# A nanobody against the tryptophan-bearing helical face of adenosylcobinamide kinase

A tryptophan presented by a helix is the most distinctive residue of this site on the target, adenosylcobinamide kinase from Bacillaceae. Around it lie aliphatic side chains, a short stretch of loop and charges of both signs. All structures and binding effects here are computed, and none has been tested at the bench.

Target sequence: MNIRERIVVFEGLEAAIRRIPDVAHWKRMFRIWHEWEQQGAGRTVVWIGSDITQGIVPVEKEERLWRDVTGWCYQQLAQLCDRVDRVWCGLAERMK

Starting nanobody: EVQLVESGGGLVQAGGSLRLSCVASGISSFSNLVAWYRQPPGNERDWVATIINDNTYYADSVKGRFTVSRDNAKNTLYLQMNSLEPEDTATYYCWDNDYDIWGQGTLVTVSS

Backbone model:
């Protein structure tokens, strides 16, 4: 019997970052799952998160921390991923 | 070779204060995102405080008691720890995001 894990989806990334605003933690998590993806044929990891970095920078420190850390995390993912899409008003735009 | 070296740890009674330092060598300046972490005995490394550009952020457990800062002229990060509690006992590490490097750590022991 040949059992294969093909697609792993992490949804609500920005909410998870809000609970753990720790850049080193997320860099490690992204590396672990990237390595898992590379170790097996047909493996795909999908990260889904809201683009909370748009608009006016919040004055409250906790909201600013959340946006800053999320922005850094999205930049790290964009460097690791083969494909990045932005979804706006029901339309998907491939960014890479 | 880029290295981070923490110092200033030691034994202190509850309610006391310590100031930790982290000196970088092999680079002209720390990155825009730097942080302090700690690893309590027998536990995983926990986030303590972060500097992103000019803004500082703290874990809930240390807010109001710890202050993170940096002195770019001395290429040094600081962690001022006040009102220390036994639960603050840990090895404290500094971390630089761009180089993805850690110091070797400095032990802080808070006695009751």
């Amino acid at each position: 019997m040949n059992i294969r894990e093909r697609i792993v989806v992490f949804e609500g990334l920005e909410a998870a970052i809000r609970r753990i605003p720790d850049v080193a933690h997320w860099k490690r998590m992204f590396r672990i799952w990237h390595e898992w993806e590379q170790q097996g044929a047909g493996r795909t990891v999908v990260w889904i998160g809201s683009d909370i970095t748009q608009g006016i920078v919040p004055v409250e420190k906790e909201e600013r921390l959340w946006r800053d850390v999320t922005g850094w995390c999205y930049q790290q993912l964009a460097q690791l991923c083969d494909r990045v899409d932005r979804v706006w008003c029901g339309l998907a735009e491939r960014m890479k | 070779e880029v290295q981070l070296v923490e110092s200033g740890g030691g034994l202190v009674q509850a309610g006391g204060s310590l100031r930790l330092s982290c000196v970088a060598s092999g680079i002209s300046s720390f990155s825009n995102l730097v942080a302090w972490y700690r690893q309590p005995p027998g536990n995983e490394r926990d986030w303590v405080a972060t500097i992103i550009n000019d803004n500082t952020y703290y874990a809930d457990s240390v807010k109001g008691r710890f202050t993170v800062s940096r002195d770019n002229a001395k290429n040094t990060l600081y962690l001022q720890m006040n009102s220390l509690e036994p639960e603050d006992t840990a090895t404290y590490y500094c971390w630089d995001n761009d180089y993805d490097i850690w110091g070797q750590g400095t032990l802080v022991t808070v006695s009751s």

Numbering is sequential along each chain and follows no antibody scheme. Each candidate carries edits to the binder and is compared with the reference, the best design up to that point.

## The surface around target Trp72

The first candidate is Ile52→Phe/Asn97→Asp. In the starting binder, Ile52 of CDR2 rests against target Asp68, and Asn97 of CDR3 hydrogen-bonds to target Lys27 through both side chain and backbone. The pair comes out ahead in the prediction and becomes the reference.

Phe52 keeps the Asp68 contact and also reaches target Trp72. Asp97 retains the backbone bond, forms a salt bridge with Lys27, and both touches and hydrogen-bonds to Trp72. A larger ring probably covers more of the indole, while a carboxylate suits a spot between a lysine and an indole NH. Either edit could account for the gain.

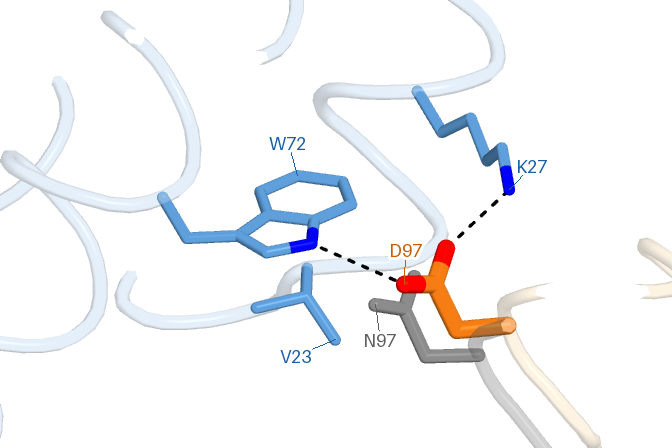
Asn97→Asp is shown with the old side chain in gray, the new one in orange, and target Val23, Lys27 and Trp72 in blue. The close-ups each come from a single predicted structure, whose polar contacts are dashed; the text counts only contacts that most of the models share.

Phe52→Leu/Asp97→Val revisits both positions, replacing the ring on target Asp68 and Trp72 and the carboxylate between target Lys27 and Trp72. It is predicted to impair binding severely. Leu52 reaches only Asp68. Val97 keeps the backbone bond and lies against target Val23 and Trp72, but cannot form the salt bridge. Binder Trp47 and Trp102 also lose their contacts, and new hydrogen bonds from binder Asn55 and Asp98 apparently do not compensate.

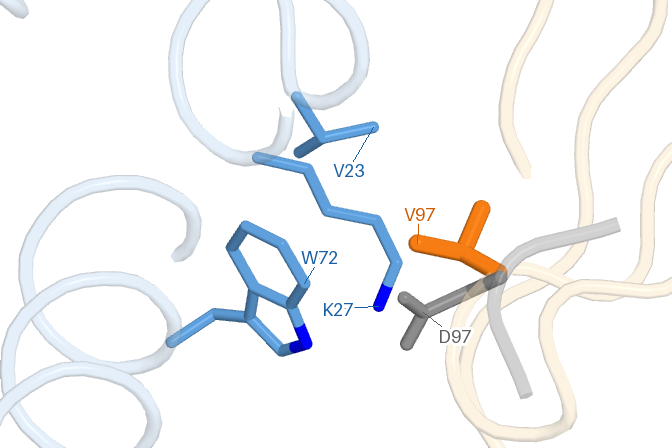
Asp97→Val is shown with target Val23, Lys27 and Trp72.

## CDR3 and the basic side chains

In Asn55→Glu/Asp100→Ser, the CDR2 asparagine being replaced only grazes target Arg64 and Asp68, whereas the CDR3 aspartate leans on target Lys27 and pairs with target Arg31. The candidate underperforms in silico. Glu55 gains a salt bridge to Arg64 and binder Thr56 a hydrogen bond to target Lys61, but Ser100 loses Arg31 and scarcely meets Lys27. Binder Tyr57 also stops packing against Asp68. The new ion pair seems worth less than what is given up.

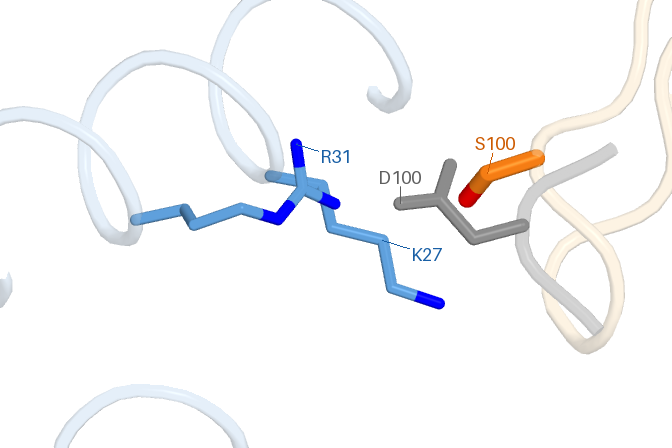
Asp100→Ser appears beside target Lys27 and Arg31.

Trp95→Phe/Asp100→Glu shrinks the CDR3 ring covering target Val23 and Ala24 and lengthens the acid beside target Lys27 and Arg31. It is far inferior by the score, and the binder cannot be placed reliably. Both edits preserve chemical class, which suggests that size or reach matters at one or both positions.

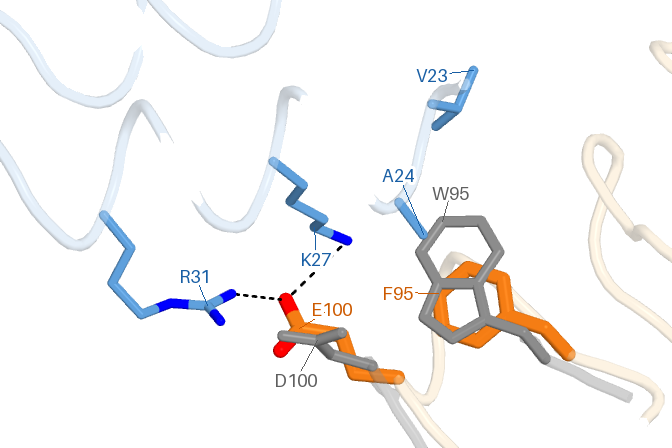
Trp95→Phe/Asp100→Glu is drawn with target Val23, Ala24, Lys27 and Arg31.

## CDR2 along the target helix

Leu33→Phe/Tyr57→Thr alters two patches. Leu33 of CDR1 sits against target Val23 and Trp72, while Tyr57 of CDR2 lies along target Arg64, Leu65 and Asp68 and hydrogen-bonds to that aspartate. The combination is predicted to be very damaging, with no trustworthy model of the complex. Threonine is probably too short to span the tyrosine's stretch of helix, and phenylalanine may crowd the leucine's niche.

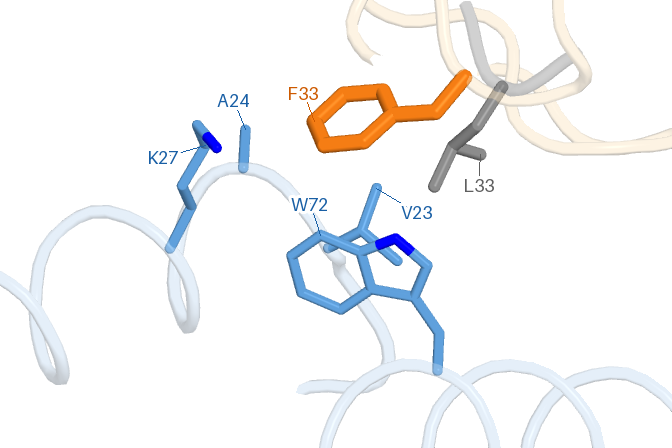
Leu33→Phe is shown among target Val23, Ala24, Lys27 and Trp72.

With Tyr57→Ile/Asp97→Glu, a branched aliphatic replaces the ring on target Arg64, Leu65 and Asp68, and the acid linking target Lys27 and Trp72 grows by one methylene. This candidate comes out far behind in the prediction. Its placement is too uncertain to read contacts from, but isoleucine has no hydroxyl to offer Asp68, and glutamate may overshoot the aspartate's partners.

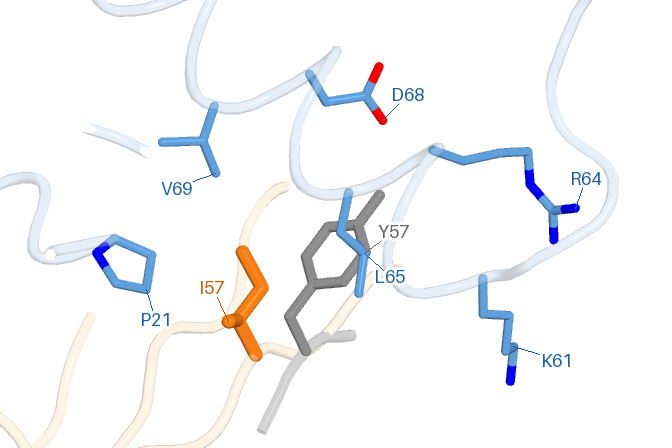
Tyr57→Ile appears with target Pro21, Lys61, Arg64, Leu65, Asp68 and Val69.

Tyr57→Trp/Trp95→Ile enlarges the aromatic on target Arg64, Leu65 and Asp68 and removes the one over target Val23 and Ala24. It underperforms badly in silico and yields no dependable binding geometry. An indole need not fit where a phenol does, and isoleucine offers less surface for covering small hydrophobic residues, so either change could be responsible.

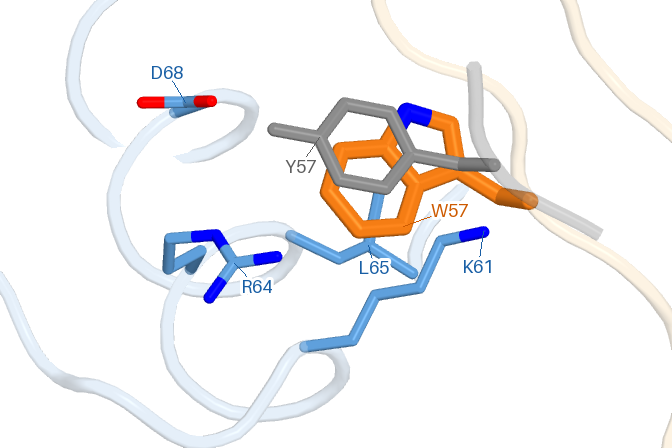
Tyr57→Trp is drawn against target Lys61, Arg64, Leu65 and Asp68.

Next, Phe52→Tyr/Tyr57→Ile adds a hydroxyl to the ring touching target Asp68 and Trp72 and takes away the phenol bonded to Asp68. Binding is predicted to suffer greatly, and the complex is left poorly defined. The isoleucine shared with an earlier candidate is a natural suspect, so this says little about tyrosine at binder position 52.

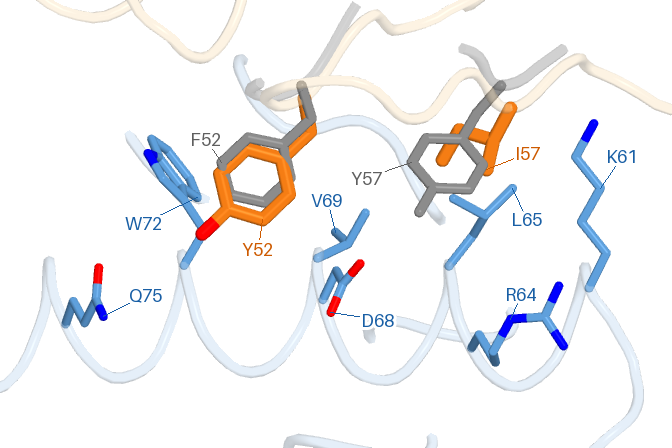
Phe52→Tyr/Tyr57→Ile is shown with target Lys61, Arg64, Leu65, Asp68, Val69, Trp72 and Gln75.

Tyr57→Gln/Asp100→Gln puts neutral amides in place of the ring along target Arg64, Leu65 and Asp68 and the acid paired with target Arg31. By the score it is much inferior, and no convincing arrangement emerges. Glutamine can hydrogen-bond, but presumably stands in poorly for a flat ring or a full charge.

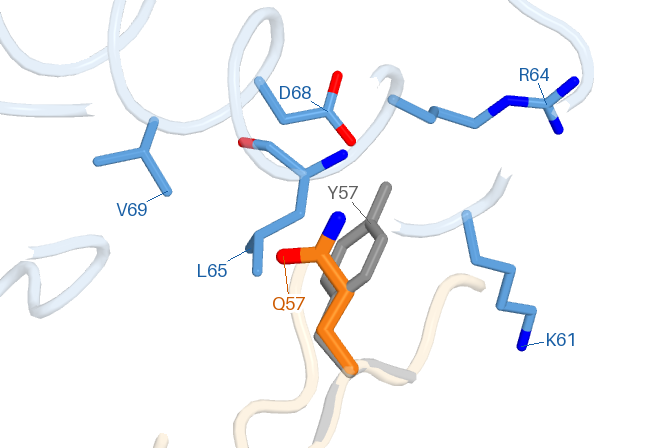
Tyr57→Gln, overlaid on the reference pose, is shown with target Lys61, Arg64, Leu65, Asp68 and Val69.

## The CDR1 contact and the CDR2 rim

Leu33→Phe/Asn55→His introduces rings at the leucine touching target Val23 and Trp72 and at the asparagine skimming target Arg64 and Asp68. The prediction puts it far behind, without a settled position for the binder. Phe33 has now appeared with two different partners and the same result, which hints at limited room there without proving it.

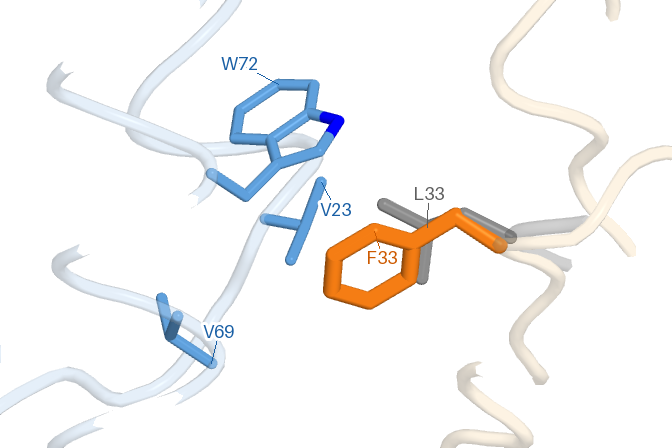
Leu33→Phe appears beside target Val23, Val69 and Trp72.

Leu33→Ile/Tyr58→Glu moves the branch point of the side chain on target Val23 and Trp72, and puts an acid at a CDR2 position that has no consistent target contact. It is predicted to improve binding and becomes the reference, with Phe52 and Asp97 carried along.

Ile33 keeps both of the leucine's partners, and Glu58 forms a salt bridge with target Lys61. Binder Tyr57 now also lies against Lys61 and binder Asn55 hydrogen-bonds to target Asp68, although the bridge from binder Lys63 to target Glu62 is lost. Giving an idle position a complementary charge is a plausible source of the gain, but the isoleucine may contribute too.

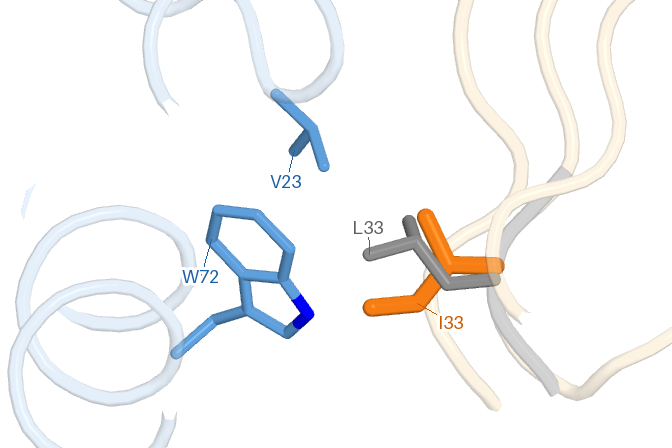
Leu33→Ile is drawn with target Val23 and Trp72.

## The contacts around target Asp68 and Trp72

Tyr57→Phe/Asp97→Leu removes the hydroxyl bonded to target Asp68 and the carboxylate engaging target Lys27 and Trp72. Against the new reference, it is predicted to be highly damaging. Phe57 still covers target Lys61, Arg64 and Leu65 but leaves Asp68, and binder Asn55 loses its bond to that residue as well. Leu97 touches Lys27 and Trp72, keeping only the backbone bond among its polar contacts. Much of the packing survives, and binder Phe52 even gains target Val69, so the missing polar interactions are the likely cost.

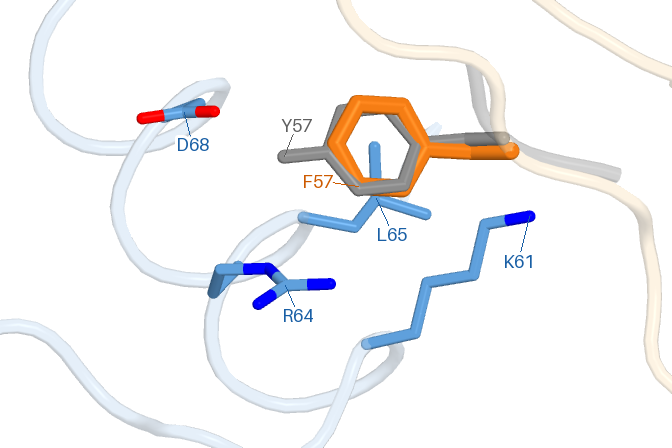
Tyr57→Phe is shown along target Lys61, Arg64, Leu65 and Asp68.

Tyr57→Asp/Asp100→Tyr exchanges residue types between the position spanning target Lys61 to Asp68 and the one that, in this reference, simply rests on target Lys27. It falls far behind in the prediction and gives no credible docking. Asp57 would probably bring a negative charge near Asp68 while surrendering the ring's surface.

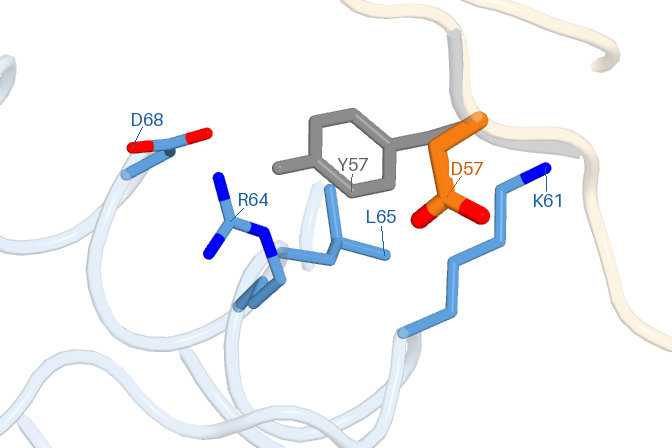
Tyr57→Asp, superposed on the reference pose, appears with target Lys61, Arg64, Leu65 and Asp68.

Ile33→His/Asp98→Thr changes the aliphatic contact with target Val23 and Trp72, along with a CDR3 residue that just brushes target Lys27. The candidate underperforms by a wide margin in silico. His33 touches and hydrogen-bonds to Trp72 but loses Val23, while Thr98 stays peripheral. Binder Phe52 picks up target Val69, and binder Asn55 loses its bond to target Asp68. A polar ring may suit this hydrophobic spot poorly, though removing a negative charge near Lys27 could also matter.

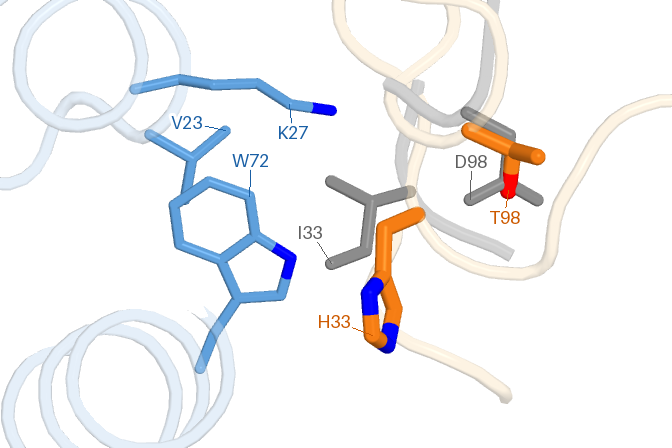
Ile33→His/Asp98→Thr is drawn with target Val23, Lys27 and Trp72.

Phe52→Ile/Asn55→Ser restores the starting residue where the ring meets target Asp68 and Trp72, and shortens the side chain bonded to Asp68. It is inferior by the score. Ile52 no longer reaches Trp72, Ser55 makes only glancing contact, and binder Tyr57 loses its packing against Asp68. This fits the idea that both edited positions need their reach, although their effects cannot be separated.

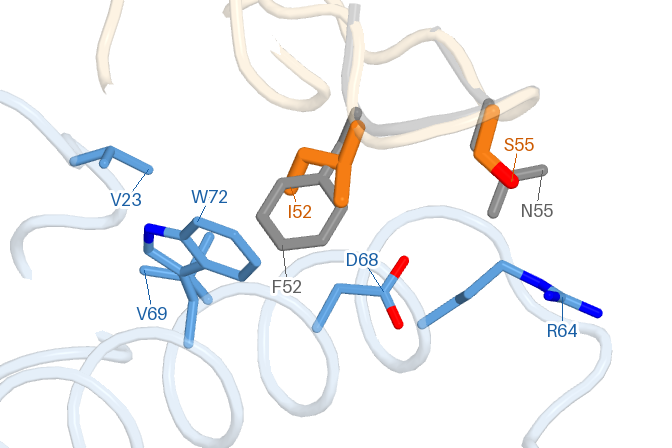
Phe52→Ile/Asn55→Ser appears among target Val23, Arg64, Asp68, Val69 and Trp72.

Phe52→Arg/Tyr57→Glu substitutes charged chains for two rings, the first on target Asp68 and Trp72 and the second along the helix from target Lys61 to Asp68. It is predicted to impair binding sharply, and the binder's orientation is unresolved. Opposite charges are available nearby for both, but flexible chains probably cannot reproduce the aromatic packing.

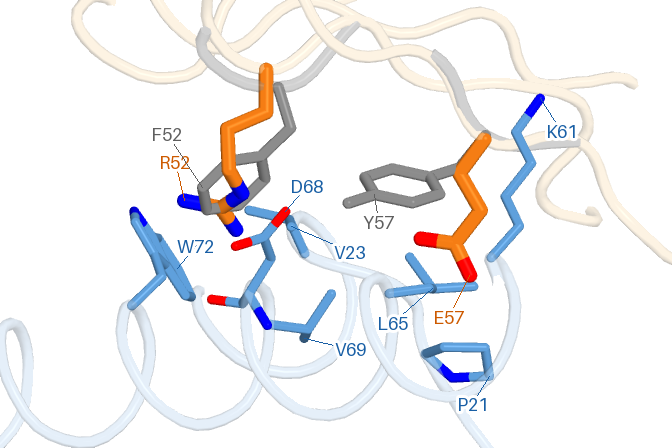
Phe52→Arg/Tyr57→Glu, laid over the reference pose, is shown with target Pro21, Val23, Lys61, Leu65, Asp68, Val69 and Trp72.

Tyr57→Arg/Asp100→Thr replaces the phenol bonded to target Asp68 and the acid resting on target Lys27. It comes out far behind in the prediction, with no reliable interface to inspect. Arginine could in principle pair with Asp68, but target Lys61 and Arg64 may repel it, and the threonine's share is unknown.

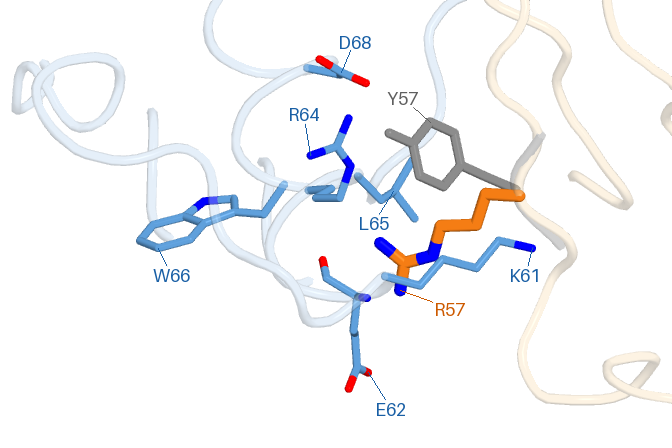
Tyr57→Arg, placed on the reference pose, is drawn with target Lys61, Glu62, Arg64, Leu65, Trp66 and Asp68.

## The whole interface

The best design carries Leu33→Ile/Ile52→Phe/Tyr58→Glu/Asn97→Asp. It far outperforms the starting nanobody in silico, although its modelled interface is only moderately confident.

Final nanobody: EVQLVESGGGLVQAGGSLRLSCVASGISSFSNIVAWYRQPPGNERDWVATIFNDNTYEADSVKGRFTVSRDNAKNTLYLQMNSLEPEDTATYYCWDDDYDIWGQGTLVTVSS

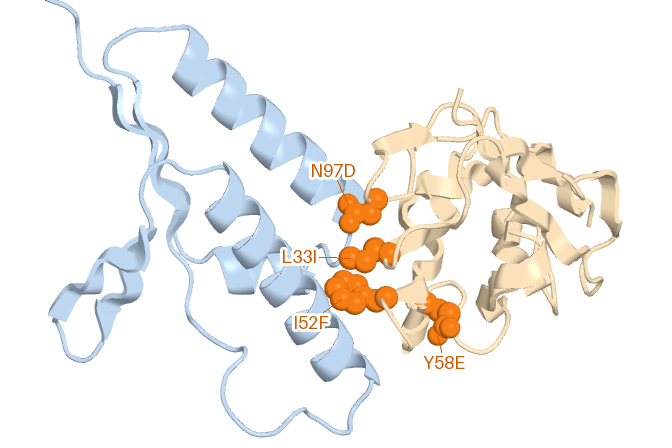
The whole complex is shown with the target in pale blue, the binder in pale orange and the side chains that differ from the start as orange spheres.

The predictions favor a binder that surrounds target Trp72 with a branched aliphatic at position 33, a phenyl ring at 52 and a short acid at 97 that also pairs with target Lys27. Along the helix from target Lys61 to Asp68, they favor tyrosine at binder position 57, supplying both ring and hydroxyl, with asparagine at 55 bonding to Asp68 and glutamate at 58 facing Lys61. Binder Trp95 is best kept over target Val23 and Ala24, and binder Asp100 beside Lys27. The unedited framework residues Tyr37, Trp47 and Trp102 add contacts around target Pro21, Asp22 and Ala24.

The predictions disfavor rings at binder position 33, smaller side chains at 52 or 95, and hydrophobic substitutes for Asp97. Every candidate that replaces Tyr57 is predicted to be much worse. Because all edits come in pairs, these preferences are inferences, but together they point to keeping packing and polar contacts side by side and adding complementary charge where it sacrifices neither.